Q: The target is a Glomeromycetes protein containing an MJ1316 RNA cyclic group end recognition domain: MSKVQRLKPAHKIYERLLWDQDCISGANFVIGYEDRFLGIMEATREEFESEEIPFHRVRYFKDVETGQHIWDREKRIDLITRIVL

The starting binder is a nanobody, numbered sequentially along its chain: EVQLVESGGGLVQTGGSLRLSCTASGSNIKYYDLGWYRQVPGTQYELVAGITPGGKPFYEDSVKGRFTISRDNAKNTLYLQMNSLKPEDTGMYYCAGRLPGSTTNSWGQGTQVTVSS

Predicted structure:
Amino acid sequence: MSKVQRLKPAHKIYERLLWDQDCISGANFVIGYEDRFLGIMEATREEFESEEIPFHRVRYFKDVETGQHIWDREKRIDLITRIVL
Amino acid sequence: EVQLVESGGGLVQTGGSLRLSCTASGSNIKYYDLGWYRQVPGTQYELVAGITPGGKPFYEDSVKGRFTISRDNAKNTLYLQMNSLKPEDTGMYYCAGRLPGSTTNSWGQGTQVTVSS
Repeated sequence: MSKVQRLKPAHKIYERLLWDQDCISGANFVIGYEDRFLGIMEATREEFESEEIPFHRVRYFKDVETGQHIWDREKRIDLITRIVL
Repeated sequence: EVQLVESGGGLVQTGGSLRLSCTASGSNIKYYDLGWYRQVPGTQYELVAGITPGGKPFYEDSVKGRFTISRDNAKNTLYLQMNSLKPEDTGMYYCAGRLPGSTTNSWGQGTQVTVSS
């Protein structure tokens, strides 16, 4: 019994955001990541993929329309995984 | 609005191969996230494979190493090469496309794949 599930890794959340038809839809989102020199930065999907930003640097996924963090590594937020009903 | 039509399904024995095609019209697929989904009657859809506009493929674990997704933007066509087929791969296979940032997919009508033991 766990009050908080293990936080799913960023790459699995990314896959669900792109391809899962039954979760919080693949709505418009941005990727927050840590740059070694600039601190926390945000990227669009296009930028994230073209710049090949590694998943271990990802800090959060954020819904663009609401500004809500739908997954957040430090705050341990995961609004994607727990919506299976 | 993009329209998608699947073809290439059929009956094949375990260990066999099939190649599915999905031809698009009404829009240029080069901007789309494109995917193959499958459903066995009475179950939920599951992603089989997806490919981004930049060509990055994603595969469900159960098909990795056996299936290959590809896109030919010049022919406005998405492909799924399915090798080493198993009875568990049996289902209706759907092509689906979505522009990045959109909340809705366009779906094809499906093509049946049946793998006999």

Where do they meet?

A: On a mostly helical patch around the target's W19. The binder's D33, L47 and F58 lie against that tryptophan, with F58 also reaching target Y14, E15 and L18. Binder D33 forms a salt bridge with target R45, and binder R98 hydrogen-bonds to the backbone of target L17 and L18. All structures and binding effects here are computed, not measured in a laboratory.

Q: Do I to A at binder position 51 and G to N at 101 reduce predicted affinity?

A: Yes, they reduce it. I51 in CDR2 only grazes target W19, and G101 in CDR3 grazes target A27 and N28. The variant cannot be placed reliably, so the cause is unclear.

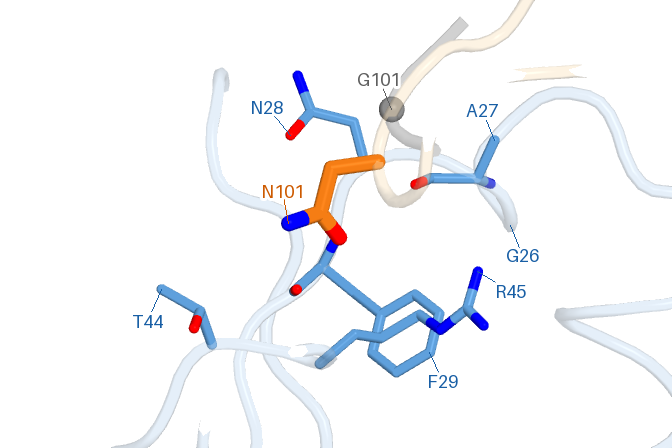
G to N at position 101 near target A27, N28 and R45, with old side chains gray, new ones orange and target residues blue. These views use one predicted model apiece and draw its polar contacts as dashes; the discussion ignores those that don't recur across predictions.

Q: Would F to W at position 58 improve on the starting design?

A: No, it is a large predicted setback. This CDR2 phenylalanine nestles among target Y14, E15, L18 and W19. With tryptophan no dependable complex emerges, perhaps because the larger ring does not fit.

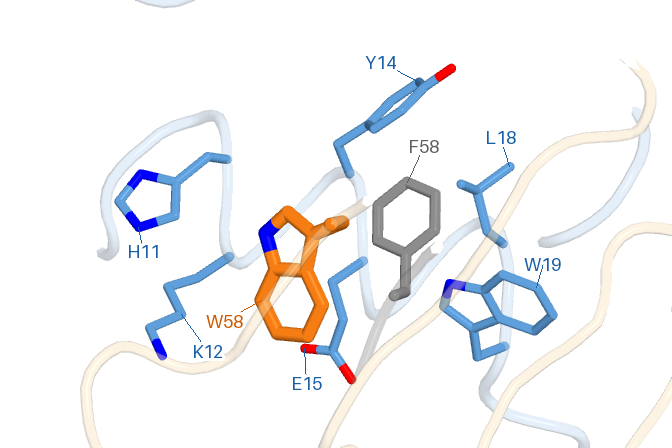
F to W at position 58, with target Y14, E15, L18 and W19.

Q: How do G to A at position 50 and R to L at 98 affect predicted binding strength?

A: It decreases sharply, and the binding mode becomes uncertain. G50 in CDR2 skims target W19, while R98 in CDR3 donates hydrogen bonds that leucine's side chain cannot. Either mutation could be responsible.

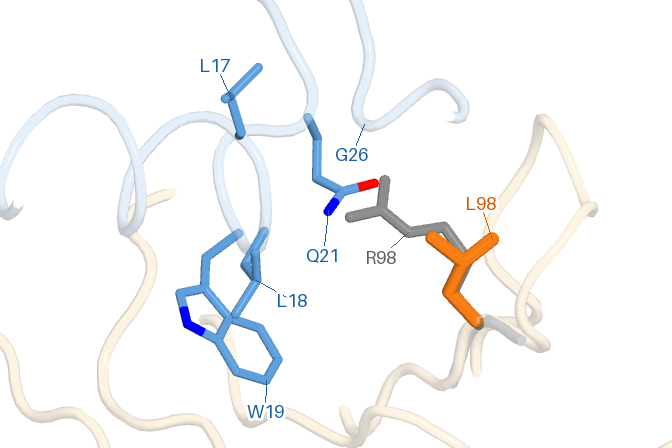
R to L at position 98, overlaid on the earlier design's pose, with target L17 and L18.

Q: Is the predicted effect of R to L at position 98 alone positive, negative or null?

A: Strongly negative, again without a trustworthy placement. This mutation is damaging by itself, probably because the arginine anchors CDR3 to the backbone of target L17 and L18.

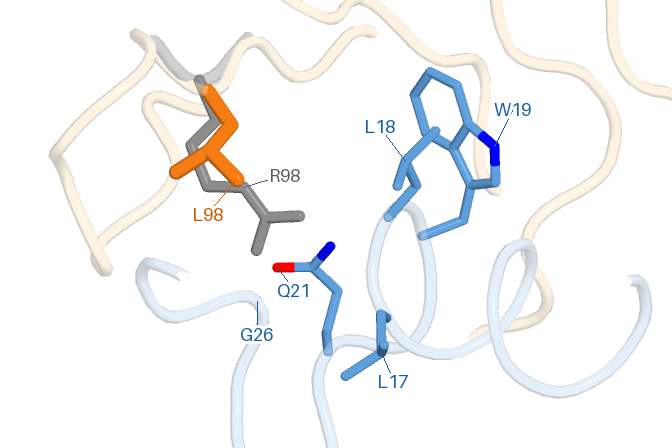
R to L at position 98 alone, overlaid on the earlier design's pose, with target L17, L18 and W19.

Q: Would you expect G to Y at both positions 54 and 101 to loosen the hold?

A: No, the predicted hold tightens, and this variant becomes the current lead. In CDR2, position 54 goes from no stable contact to resting against target R45, E46 and E49. Y101 meets target N28 and R45, and binder K56 gains target F55. Both rings plausibly cover surface that glycine leaves bare, though their contributions cannot be separated.

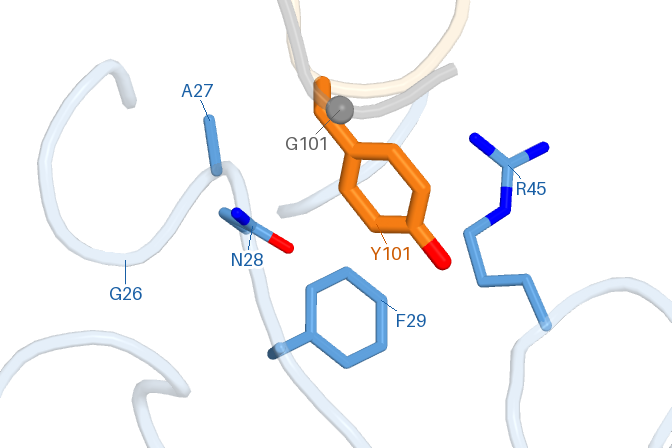
G to Y at position 101, with target A27, N28 and R45.

Q: Which way does predicted affinity move with N to F at position 105?

A: Upward, making this the current lead. The CDR3 asparagine hydrogen-bonds to target Q21, whereas phenylalanine lies against both Q21 and W19. Binder R98 also settles against target L18, although near the like charge of target R45. Burying more of the tryptophan seems to outweigh the lost bond.

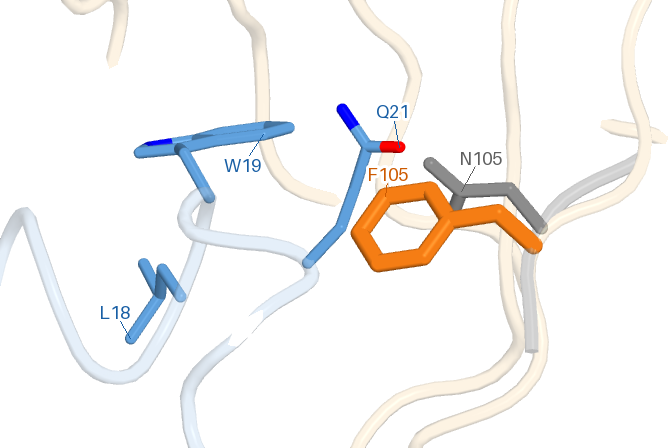
N to F at position 105, with target L18, W19 and Q21.

Q: Do Y to G at position 101 and F to P at 105 reduce predicted affinity?

A: Yes, greatly. G101 trades contact with target N28 for a backbone hydrogen bond to target A27. P105 keeps target Q21 but loses W19. The new polar contact apparently cannot make up for removing both aromatic rings.

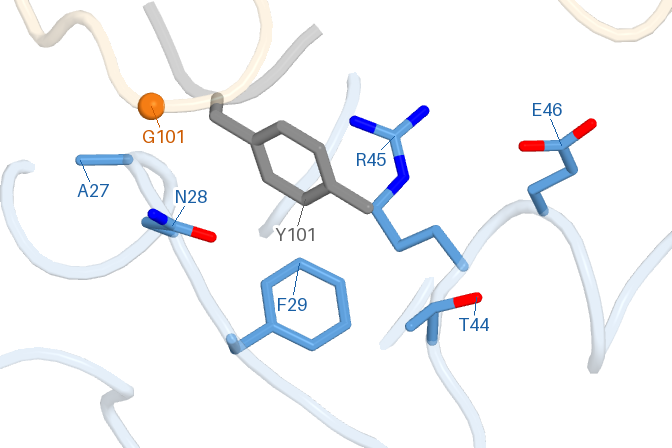
Y to G at position 101, with target A27, N28 and R45.

Q: Would I to E at position 51 with Y to F at 101 improve on the current lead?

A: No, it is predicted to be a lateral change, so the lead stands. Position 51 still only brushes target W19, and F101 touches target N28 more lightly than tyrosine does. The hydroxyl seems dispensable.

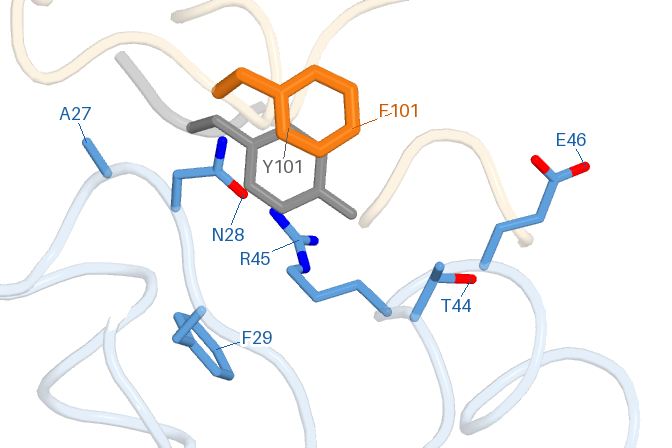
Y to F at position 101, with target A27, N28 and R45.

Q: What does D to Y at position 33 do to predicted binding strength?

A: It falls steeply. This CDR1 tyrosine contacts target L18 and W19 and hydrogen-bonds to target E49, but the salt bridge to target R45 is gone. Binder Y54 also loses R45, and binder F58 loses L18. The ring likely costs both charge pairing and its neighbours' fit.

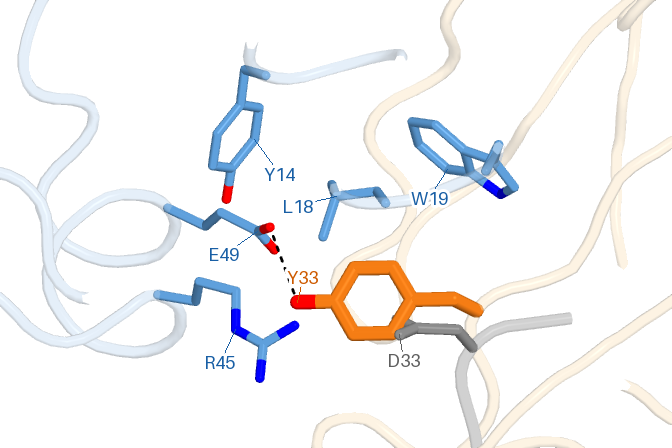
D to Y at position 33, with target L18, W19, R45 and E49.

Q: Is the predicted effect of F to M at position 58 positive, negative or null?

A: Negative. Methionine keeps target Y14, L18 and W19 but drops E15, and binder K56 leaves target E49 and F55. A flexible chain seems to fill this spot less well than a flat ring.

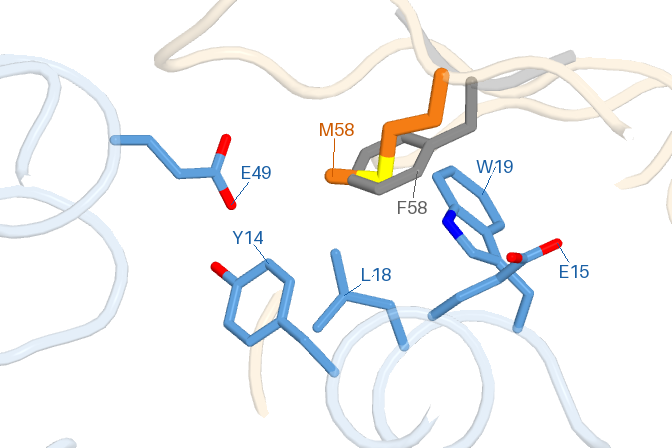
F to M at position 58, with target Y14, E15, L18 and W19.

Q: Would you expect I to M at position 51 and Y to P at 54 to loosen the hold?

A: Yes, the predicted hold loosens considerably. M51 stays marginal to target W19, while P54 gives up target R45 and E46 and scarcely reaches E49. Losing the tyrosine is the likelier cause, though it is not isolated.

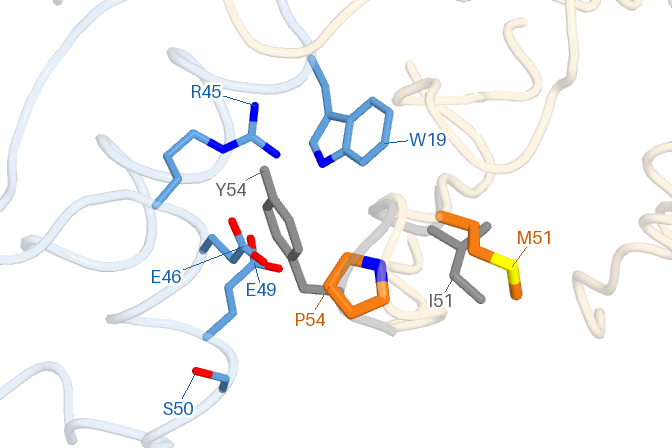
Y to P at position 54 and I to M at 51, with target W19, R45, E46 and E49.

Q: Where does predicted affinity go with L to I at position 34 and P to T at 57?

A: Upward, and this becomes the current lead. The contacts do not explain it: position 34 in CDR1 grazes target W19 either way, and position 57 in CDR2 has no lasting target contact with either residue.

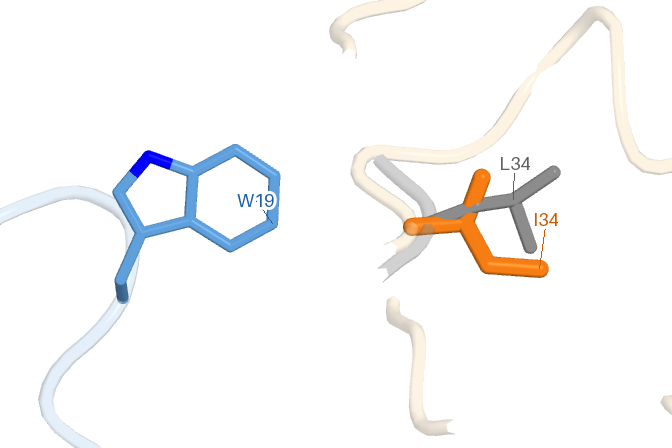
L to I at position 34, with target W19.

Q: Do R to V at position 98 and S to F at 102 reduce predicted affinity?

A: Yes, they lower it. Valine loses the bonds to the backbone of target L17 and L18, which fits the leucine result, although this drop is smaller. In CDR3, S102 skims target A27, while F102 finds no steady partner. Binder W107 also loses its packing against target Q21.

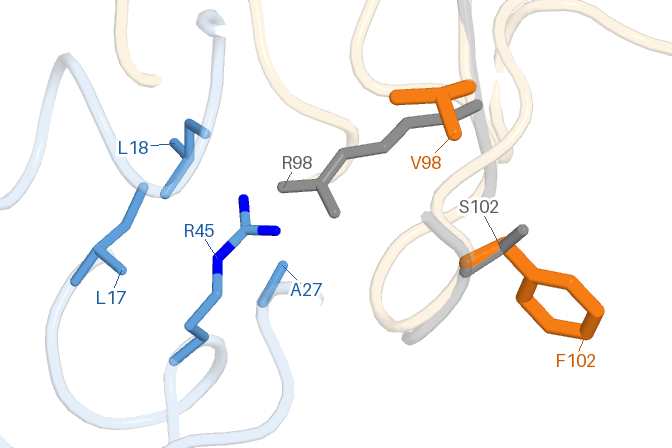
R to V at position 98 and S to F at 102, with target L17, L18, A27 and R45.

Q: Would Y to R at position 54 with F to L at 58 improve on the current lead?

A: No, it is a major predicted setback. R54 touches target S50 instead of R45, E46 and E49, and L58 keeps only target E15 and W19. Binder T52 and K56 lose target E49 too, so CDR2 appears to lose much of its grip.

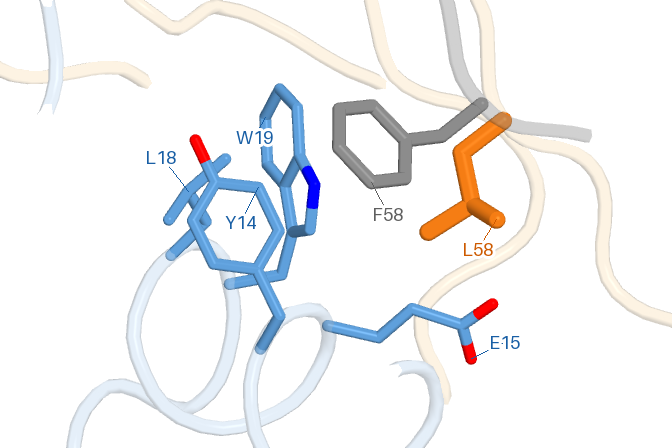
F to L at position 58, with target Y14, E15, L18 and W19.

Q: How do G to N at position 35 and F to L at 58 affect predicted binding strength?

A: It decreases markedly, with no credible arrangement left. G35 in CDR1 sits just beside target W19, so asparagine may crowd it, but binder F58's ring is removed as well.

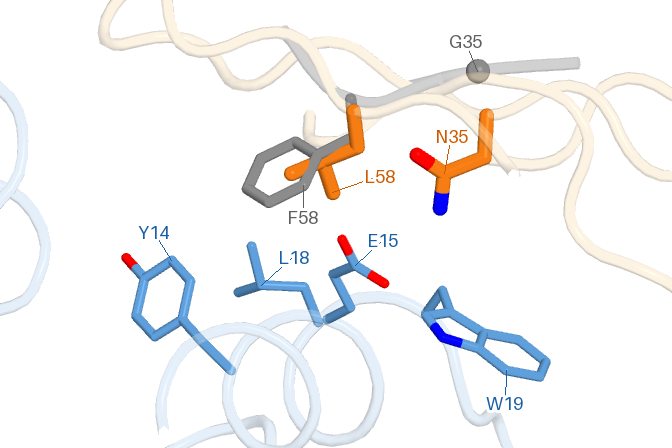
F to L at position 58 and G to N at 35, with target Y14, E15, L18 and W19.

Q: Is the predicted effect of G to V at position 35 positive, negative or null?

A: Strongly negative. Valine presses on target W19 where glycine only skims it, and binder F105 loses that contact. The tryptophan seems to need the room glycine leaves.

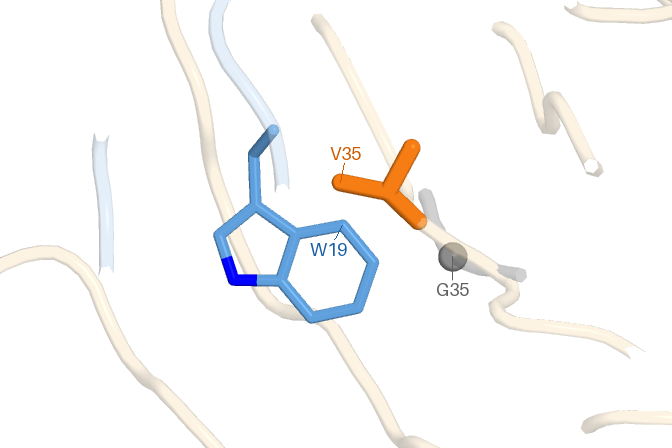
G to V at position 35, with target W19.

Q: Would you expect D to E at position 33 to loosen the hold?

A: Yes, it is predicted to loosen. Glutamate keeps the contact with target W19 and the salt bridge to target R45, but binder R98 loses its packing against target L18. Length may matter as well as charge.

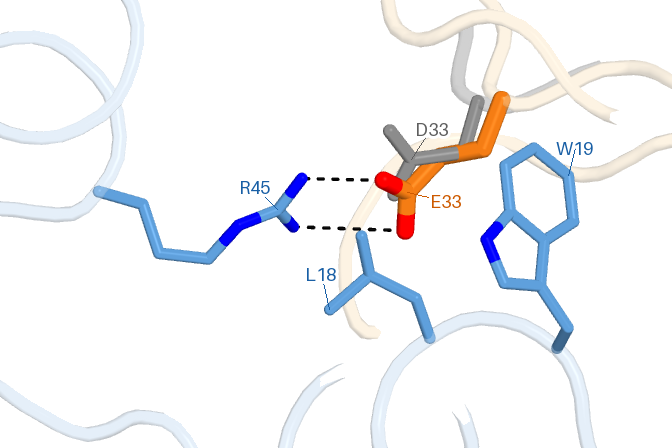
D to E at position 33, with target L18, W19 and R45.

Q: Which way does predicted affinity move with G to R at position 50 and Y to L at 101?

A: Far downward, and the complex cannot be modelled with confidence. Arginine adds bulk beside target W19, and leucine replaces the ring lying on target N28. Crowding is plausible, but neither mutation is isolated.

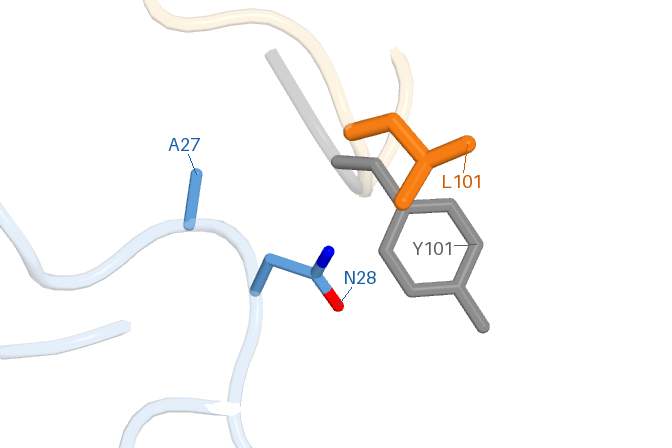
Y to L at position 101, overlaid on the earlier design's pose, with target A27 and N28.

Q: Does I to T at position 51 reduce predicted affinity?

A: No, it leaves it about the same, and the lead stands. Threonine, like isoleucine, hardly meets target W19, suggesting this side chain contributes little to the interface.

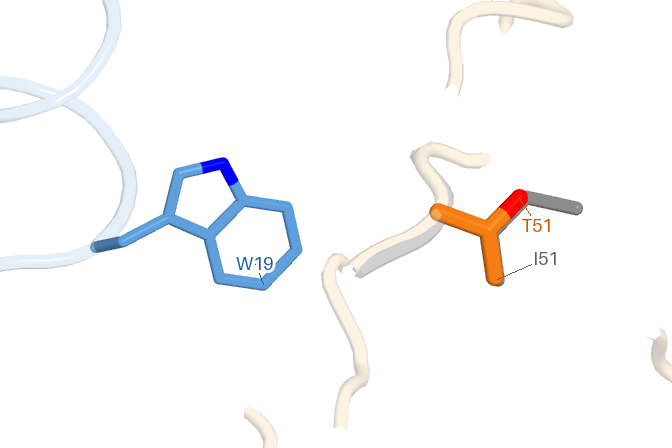
I to T at position 51, with target W19.

Q: Which design is best overall?

A: The one carrying L to I at 34, G to Y at 54 and 101, P to T at 57 and N to F at 105. It is predicted to bind far better than the start, with a confidently modelled interface: EVQLVESGGGLVQTGGSLRLSCTASGSNIKYYDIGWYRQVPGTQYELVAGITPYGKTFYEDSVKGRFTISRDNAKNTLYLQMNSLKPEDTGMYYCAGRLPYSTTFSWGQGTQVTVSS

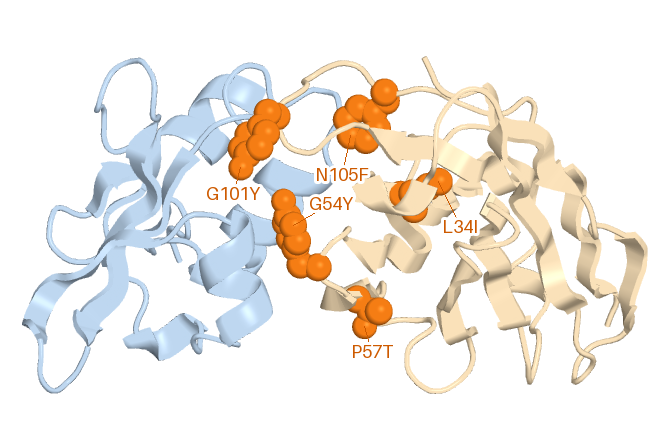
The final complex, with the target pale blue, the binder pale orange and side chains that differ from the start as orange spheres.

Q: What does this target want from a binder?

A: The predictions favor enclosing target W19 with binder D33, L47, F58 and F105, while framework Y37 bonds to its backbone and framework W107 holds target Q21. Position 58 does best as phenylalanine, and 33 as a short acid paired with target R45. Arginine at 98 supplies hydrogen bonds to the backbone of target L17 and L18. Tyrosine at 54 covers target R45, E46 and E49, with binder T52 and K56 also engaging E49. Position 101 appears to accept tyrosine or phenylalanine, and 51 tolerates some variation.

The predictions argue against replacing R98 with a hydrophobic residue, lengthening D33, resizing F58, or adding bulk at binder G35 and possibly G50, where target W19 seems to need space.